Substitutions in a 74-residue minibinder against a bacterial isomerase

The target is bacterial 1-(5-phosphoribosyl)-5-[(5-phosphoribosylamino)methylideneamino] imidazole-4-carboxamide isomerase.

Target sequence: MFVIPAIDIIGGQAVRLSQGDYQQKTVYDSDPYEVARKFEQAGAKWLHVVDLDGAKAGAPQNLEIIEKIRNRTALKIEFGGGIRDEVLIRQALAAGANRVILGSRIAGDLALVQQWINTYGADIVAGIDMKDGFVATHGWEETGGLVGIELGKTLANMGCKRFIVTDIATDGMLQGPNVNLIQEWVDQVEGKIIASGGVSCIEDIEALADTKCEAVIVGKAIYEGKVDLKLLF

Starting binder sequence: QSSDEIDERIQQLVVIIVQLFDVIASLEEIIEELRENGGEDYGEEIEELEEAIEEIYELARELASEIRELRERQ

Predicted starting complex, target first:
Amino acid sequence: MFVIPAIDIIGGQAVRLSQGDYQQKTVYDSDPYEVARKFEQAGAKWLHVVDLDGAKAGAPQNLEIIEKIRNRTALKIEFGGGIRDEVLIRQALAAGANRVILGSRIAGDLALVQQWINTYGADIVAGIDMKDGFVATHGWEETGGLVGIELGKTLANMGCKRFIVTDIATDGMLQGPNVNLIQEWVDQVEGKIIASGGVSCIEDIEALADTKCEAVIVGKAIYEGKVDLKLLF
Amino acid sequence: QSSDEIDERIQQLVVIIVQLFDVIASLEEIIEELRENGGEDYGEEIEELEEAIEEIYELARELASEIRELRERQ
């Protein structure tokens, strides 16, 4: 298991959202490239980048930042943010992304998703973040977890090889990851599982390593100094 | 029902639930737009959209329960 540091981009700046909520953002740096450079210097090999302007607008708004990172570092980039058609997949790959994150909303058209799995293979990653989205919390993680895992099984049967599993309730919250959800994914879904959300300390990373997931995405804990960058990579 | 037929039914239900969550996300975007553009003037519209979202979640919950029952048959 290895660590992938995260950069979310709004207005050309590096931010983090609490629970995926655009109204609860924190700005960490005016230049996402400088953040990426620091991660490379610390030993990172992969970078997780989400274009949140692109997600809202329905088209990439920050591809020049991806190009800059790709041209000036050796980092490999997984890139997402509202990529819902083949033109956007090709644009992200052309800008220098090594793989493109397709959100769970694309599963509404499995025939199209099958074509993309066949065409792009290992260059696509399924992003699974089945938010229950509602006030009542009892049983909601269970419901979203069940549906997410069944979607993962469906996509794996179609040939998808890699999944980023985000528990939105823990994302950006520094309260510990949903280790049980990640363990269920590793046990039940064929492919590579990347954990996302809730990492608050090095012990959380160690707990996720015990699941045998491929990698863990770490964001807020890095930016707020809760984990030592020198020890992550 | 064979194990393959159960898997196909579960896949159908998952697709429907994903489509329902996509509808919920679209309604949430509309609510946010209304709040940003003078939310006090749109209080009743926002409440109606929130009620619709809750009904859609209840449907998704029922479909998820059906998925659980089908897995238990396997």

All structures and binding outcomes described here come from prediction, and none has been measured.

Variant 1 introduces p.Glu54Phe, p.Tyr57Trp, p.Ala64Ile and p.Ile67Val into binder helix 2. Originally, Tyr57 contacts target Gly133 and Phe134, Ile67 meets target Leu146 and Glu150, and the other two only graze the surface. Predicted binding falls far below that of the starting design, which remains the best design so far. No reliable complex emerges, possibly because three enlarged side chains crowd the interface.

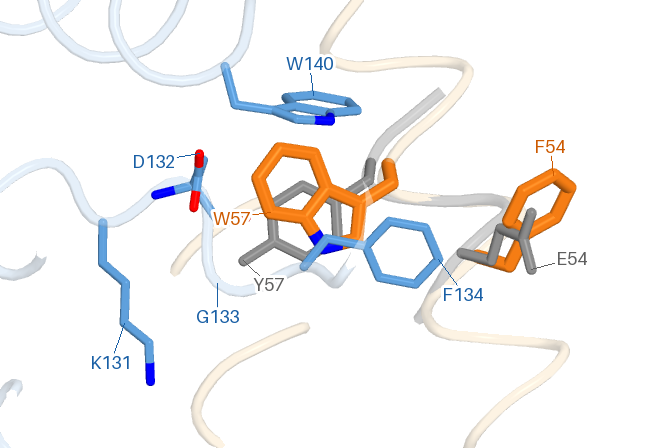
Binder p.Tyr57Trp and p.Glu54Phe overlaid on the earlier pose, with old side chains gray, new ones orange and target residues, including Phe134 and Trp140, blue. Each close-up shows one of several predicted models, with close polar atoms joined by dashes; the discussion ignores those that don't recur across predictions.

Variant 2 combines p.Gln11Leu, p.Val14Met, p.Glu54Phe and p.Arg71Gln. Binder Gln11 touches target Leu110 and Thr154, Val14 meets target Glu150 and Leu151, Glu54 grazes target Phe134, and Arg71 pairs with target Glu150. The set seems to hurt predicted binding severely. The binder cannot be placed confidently, leaving the cause unresolved.

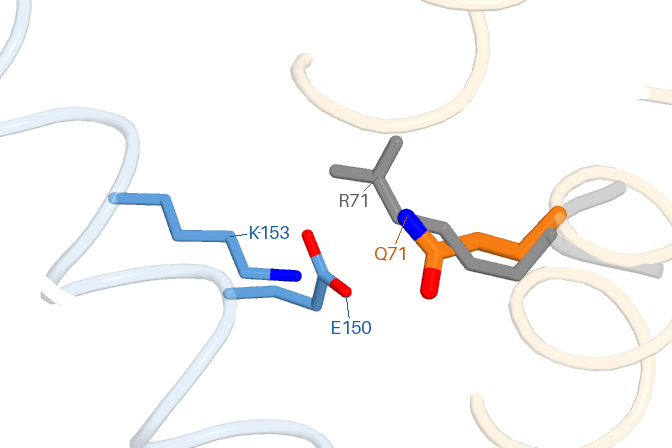
Binder p.Arg71Gln overlaid on the earlier pose near target Glu150 and Lys153.

Variant 3 carries only p.Val14Ile, in helix 1, where valine rests against target Glu150 and Leu151. Its affinity is estimated to be far lower than that of the best design so far. One added methylene leaves no dependable pose, suggesting that this site has little spare room.

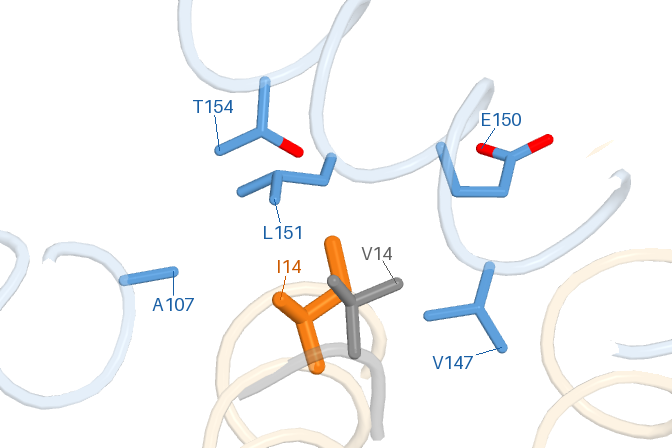
Binder p.Val14Ile among target Val147, Glu150 and Leu151.

Variant 4 contains p.Ile17Pro, p.Asp22Ser, p.Arg61Gln and p.Arg71Gln. Binder Ile17 and Arg61 touch target Val147 and Trp140, respectively, while salt bridges join Asp22 to target Arg84 and Arg105, and Arg71 to target Glu150. Modelled binding trails far behind the best design so far. Placement is uncertain, plausibly because proline disrupts helix 1 while charge pairs are removed.

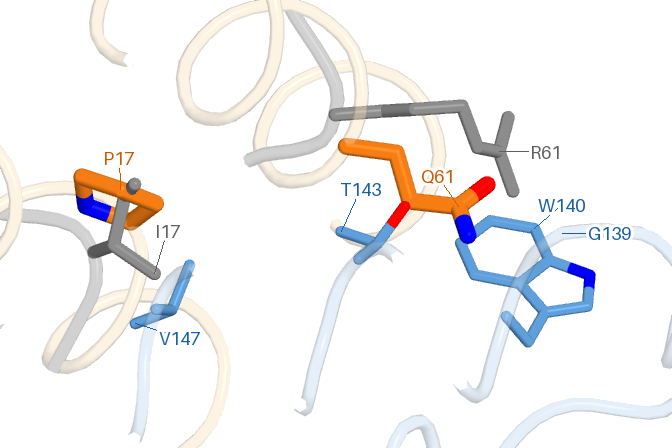
Binder p.Arg61Gln and p.Ile17Pro overlaid on the earlier pose near target Trp140 and Val147.

Variant 5 introduces p.Val18Met, p.Phe21Trp, p.Glu54Tyr and p.Arg71Thr. Binder Val18 lies against target Arg105 and Ala107, Phe21 against target Met130, Glu54 near target Phe134, and Arg71 against target Glu150. These substitutions appear to weaken computed binding. No convincing complex forms, and either added bulk or the missing salt bridge could contribute.

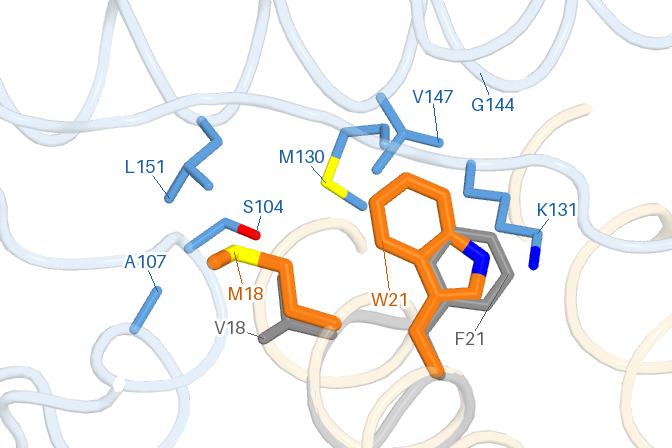
Binder p.Val18Met and p.Phe21Trp overlaid on the earlier pose near target Ala107 and Met130.

Variant 6 combines p.Gln19His, p.Arg61Met and p.Ile67His. Binder Gln19 hydrogen-bonds to the target Gly108 backbone, Arg61 touches target Trp140, and Ile67 meets target Leu146 and Glu150. Estimated affinity is much lower than for the best design so far. The pose is unresolved, although polar histidine may suit the leucine contact poorly.

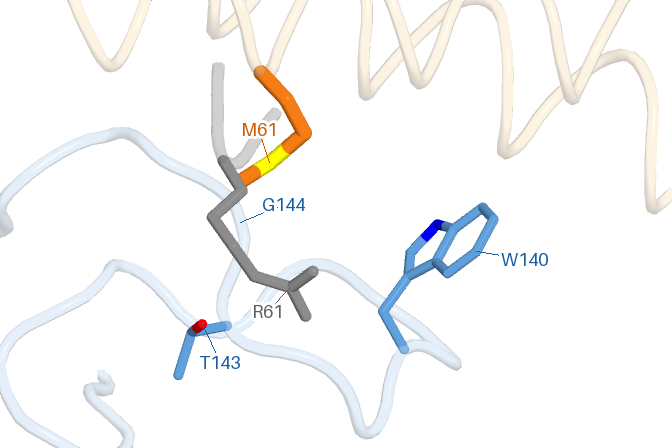
Binder p.Arg61Met beside target Trp140 and Thr143.

Variant 7 carries p.Ile10Arg, p.Val15Ile, p.Ile17Met and p.Glu32Leu. The first three positions contact target Glu150, Leu110 and Val147, respectively, whereas binder Glu32 has no steady partner. Predicted binding falls far short of the best design so far. Without a trustworthy pose, contacts cannot explain the loss.

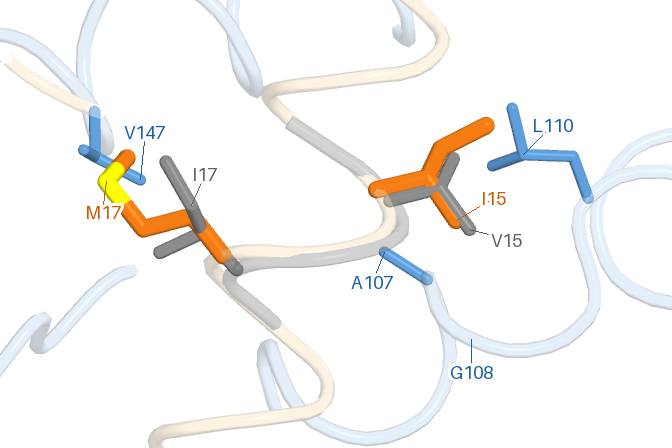
Binder p.Ile17Met and p.Val15Ile overlaid on the earlier pose near target Leu110 and Val147.

Variant 8 introduces p.Ala25Glu, p.Glu32Lys and p.Tyr57Gly. Of the replaced residues, only Tyr57 engages the target steadily, hydrogen-bonding to its Gly133 backbone and resting on its Phe134. The combination seems to help predicted binding and becomes the best design so far. Binder Glu25 forms a salt bridge with target Arg105, Lys32 has no steady partner, and Gly57 skims target Trp140. Binder Ile24 and Ala64 gain packing against target Trp140 and Thr143, respectively. The new charge pair, or closer seating without the tyrosine, may be responsible, but neither is tested alone.

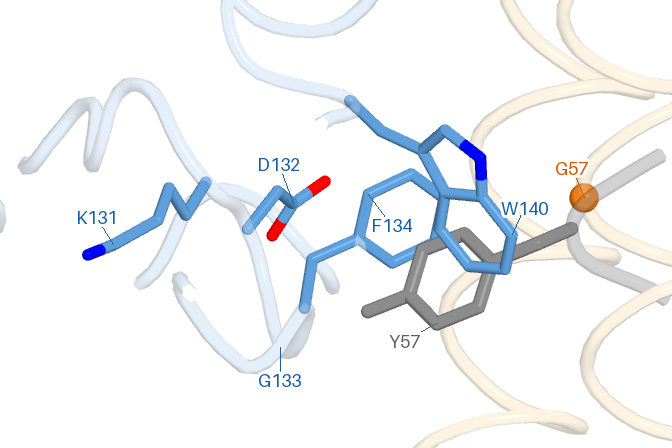
Binder p.Tyr57Gly near target Gly133, Phe134 and Trp140.

Variant 9 adds p.Gln11Tyr, p.Glu28Gln, p.Ile67Phe and p.Arg68Leu. Binder Gln11 touches target Thr154, Glu28 grazes target His138, and Ile67 and Arg68 share target Leu146, with Ile67 also reaching target Glu150. Affinity is estimated to be lower than that of the best design so far. Binder Tyr11, Phe67 and Leu68 newly reach target Leu110, Val147 and Thr143, respectively, but the packing pairs just gained by binder Ile24 and Ala64 disappear. Larger rings may rearrange the interface without improving its fit.

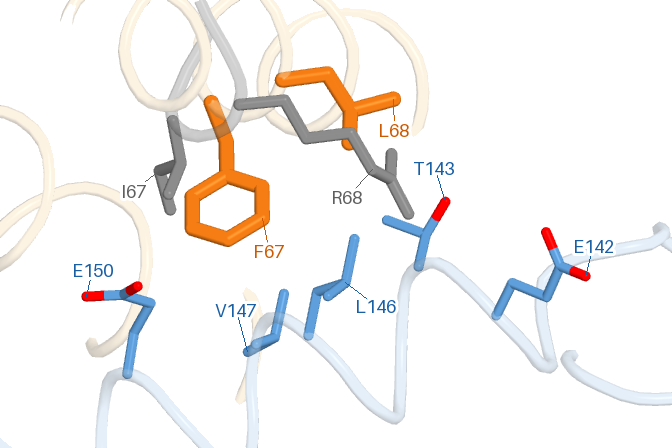
Binder p.Ile67Phe and p.Arg68Leu near target Thr143, Leu146 and Val147.

Variant 10 makes the single substitution p.Asp22Asn, replacing an aspartate salt-bridged to target Arg105. Its predicted binding surpasses that of the best design so far, and it is carried forward. Binder Asn22 still lies against target Arg105 and now hydrogen-bonds to its backbone, although Ile24 loses its packing with target Trp140. With binder Glu25 already supplying a countercharge, an amide able to donate a hydrogen bond may be more useful here.

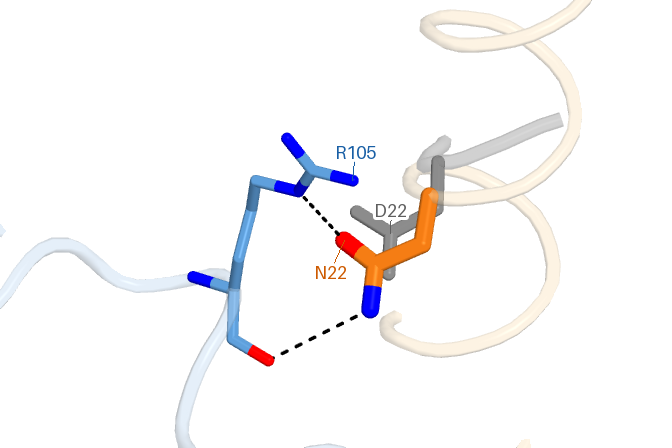
Binder p.Asp22Asn beside target Arg105.

Variant 11 carries p.Gln19Arg, where glutamine touches target Gly108 and hydrogen-bonds to its backbone. The substitution seems to matter little for modelled binding and is not retained. Arginine preserves both interactions, suggesting that either long hydrogen-bond donor serves.

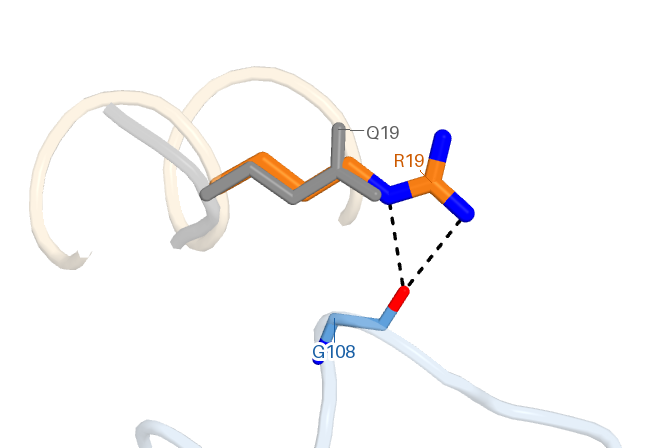
Binder p.Gln19Arg beside target Gly108.

Variant 12 isolates p.Arg71Gln, replacing an arginine that pairs with target Glu150 but sits near the positively charged target Lys153. Estimated affinity is below that of the best design so far. Glutamine hydrogen-bonds to target Glu150, while binder Ile67 loses its packing there. The salt bridge apparently outweighs the nearby repulsion.

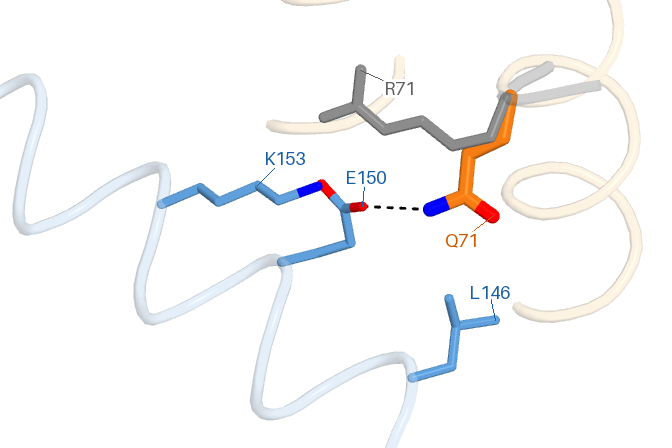
Binder p.Arg71Gln near target Leu146, Glu150 and Lys153.

Variant 13 combines p.Gln11Glu, p.Glu25Asp, p.Asp41Glu and p.Arg61Lys. Binder Gln11 touches target Leu110 and Thr154, Glu25 pairs with target Arg105, Asp41 lacks a steady partner, and Arg61 brushes target His138. Computed binding resembles that of the best design so far, which stays unchanged. Binder Glu11 keeps only target Thr154, Asp25 preserves the salt bridge, and Lys61 meets target Trp140. Small gains and losses may cancel.

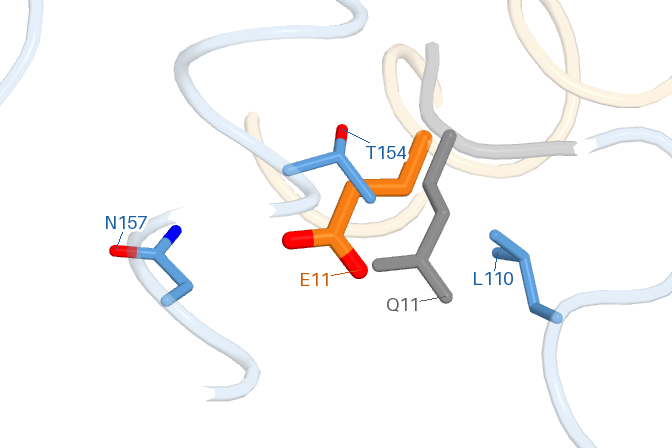
Binder p.Gln11Glu near target Leu110 and Thr154.

Variant 14 introduces p.Asn22Arg, p.Ile67Val and p.Arg71Asp. Binder Asn22 engages the target Arg105 backbone, Ile67 meets target Leu146 and Glu150, and Arg71 pairs with that glutamate. The set appears to damage predicted binding greatly. No reliable pose results, plausibly because like charges now face both target Arg105 and Glu150.

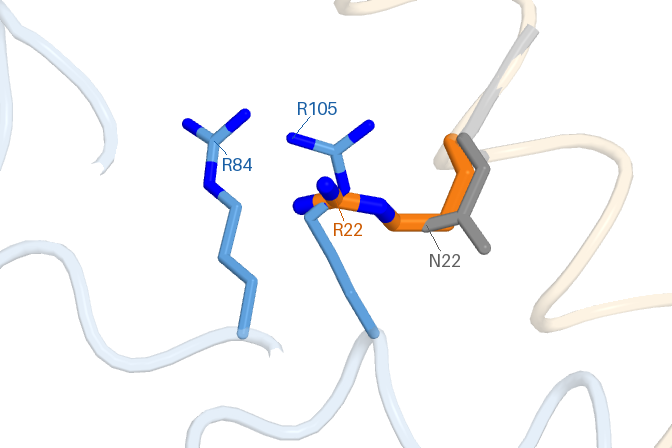
Binder p.Asn22Arg overlaid on the earlier pose near target Arg84 and Arg105.

Variant 15 contains p.Glu25Ile, p.Gly57Lys, p.Ala64Pro and p.Ile67Met. Binder Glu25 pairs with target Arg105, Ile67 touches target Leu146 and Glu150, and Gly57 and Ala64 make only glancing contacts. Affinity is estimated to be far below that of the best design so far. The binder shifts, with Ile25 touching target Arg105 without a salt bridge, Pro64 meeting target Thr143 and Val147, and Met67 keeping only target Glu150. Lost charge pairing and a proline-distorted helix 2 are plausible causes.

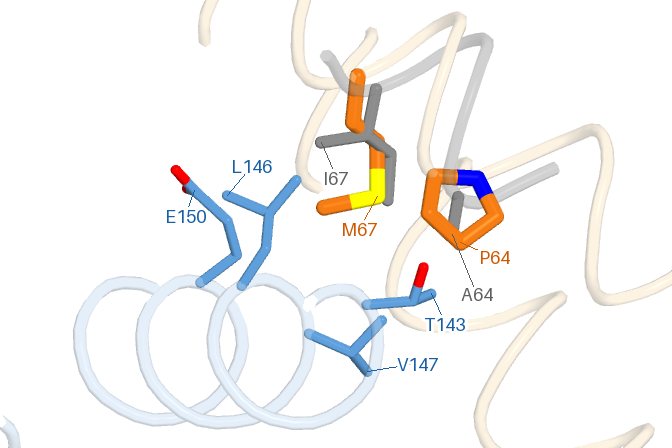
Binder p.Ala64Pro and p.Ile67Met near target Thr143, Val147 and Glu150.

Variant 16 carries p.Val18Asn, p.Phe21Val, p.Glu25Asp and p.Arg68His. Binder Val18 and Glu25 contact target Arg105, Phe21 rests on target Trp140, and Arg68 on target Leu146. Modelled binding lags far behind the best design so far. Placement is uncertain; since Asp25 was tolerated in variant 13, reduced nonpolar packing at the other positions is the likelier cause.

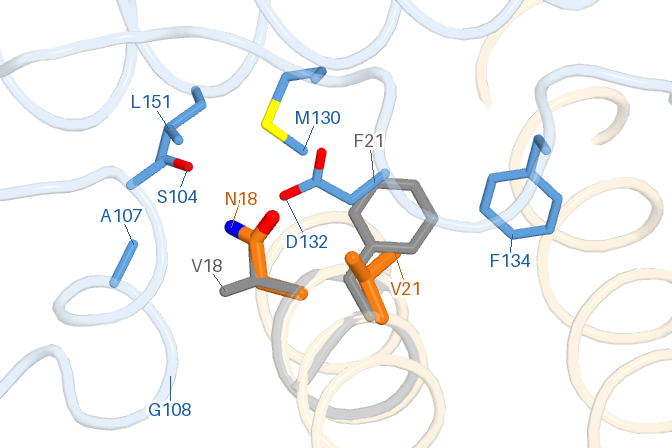
Binder p.Val18Asn and p.Phe21Val overlaid on the earlier pose near target Ala107, Met130 and Phe134.

Variant 17 combines p.Val14Tyr, p.Ile17Tyr, p.Asn22Glu and p.Arg61Tyr. Binder Val14 meets target Glu150 and Leu151, Ile17 touches target Val147, Asn22 engages target Arg105, and Arg61 grazes target His138. Together they seem to impair predicted binding severely. No credible complex emerges, consistent with the crowding inferred at binder position 14, although the other substitutions may contribute.

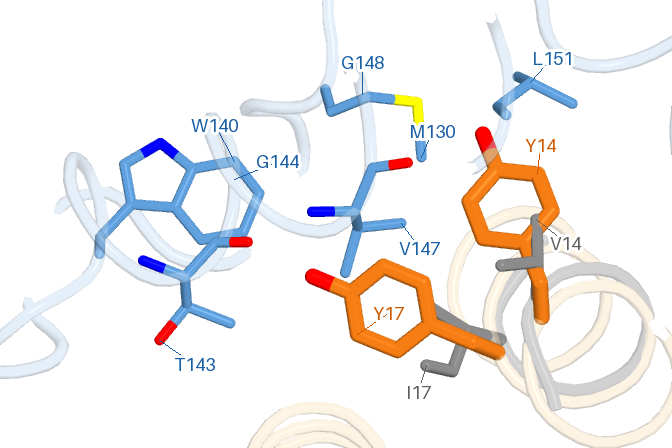
Binder p.Val14Tyr and p.Ile17Tyr overlaid on the earlier pose near target Val147 and Leu151.

Variant 18 introduces p.Val15Ala, p.Gln19Arg, p.Ser26Asp and p.Arg61Lys. Binder Val15 touches target Gly108 and Leu110, Gln19 hydrogen-bonds to that glycine, Ser26 has no steady partner, and Arg61 brushes target His138. Estimated affinity is higher than that of the best design so far, and all four are retained. Binder Ala15 keeps target Leu110, Arg19 preserves the hydrogen bond, Asp26 forms a salt bridge with target Arg105, and Lys61 lies against target Trp140 and Thr143. Binder Ile24 regains target Trp140, while Ile10 and Gln11 lose some packing. Because Arg19 and Lys61 appeared earlier in neutral variants, the added acid or smaller Ala15 may matter more, though neither is isolated.

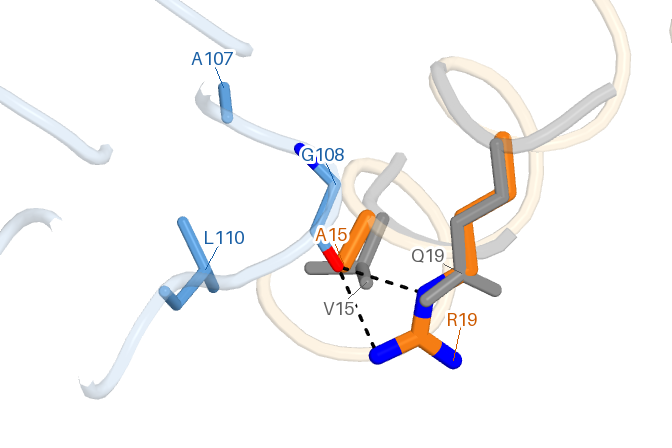
Binder p.Val15Ala and p.Gln19Arg near target Gly108 and Leu110.

Variant 18 is the best design overall, with a confidently modelled interface and far better predicted binding than the start. It carries p.Val15Ala, p.Gln19Arg, p.Asp22Asn, p.Ala25Glu, p.Ser26Asp, p.Glu32Lys, p.Tyr57Gly and p.Arg61Lys.

Final binder sequence: QSSDEIDERIQQLVAIIVRLFNVIEDLEEIIKELRENGGEDYGEEIEELEEAIEEIGELAKELASEIRELRERQ

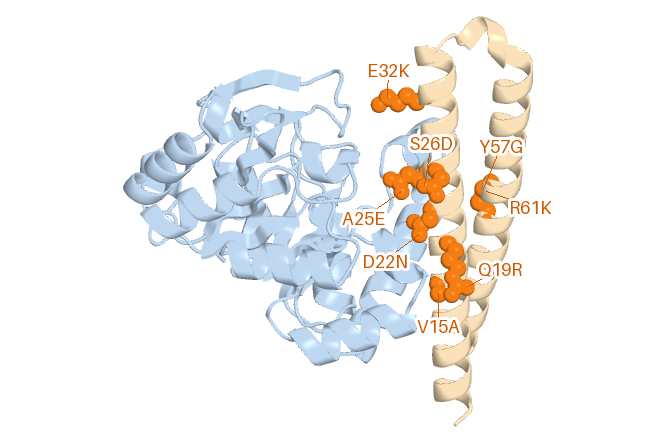
The final complex, with the target pale blue, the binder pale orange and side chains differing from the start as orange spheres.

The predictions favor a closely fitted nonpolar face on binder helix 1, with Val14 against target Leu151, Ile17 against target Val147, Val18 against target Ala107, and Phe21 and Ile24 across target Met130, Phe134 and Trp140. Beside it, they favor a long donor at binder position 19 for the target Gly108 backbone, and asparagine at 22 with acids at 25 and 26 around target Arg105. On binder helix 2, the favored arrangement has glycine at 57, Lys61 against target Trp140, Arg68 against target Leu146, and Ile67 and a positive Arg71 at target Glu150. Single substitutions argue against enlarging binder Val14 or neutralizing Arg71. Less directly, combined substitutions argue against helical prolines, added aromatic bulk at the interface, and like charges facing target Arg105 or Glu150.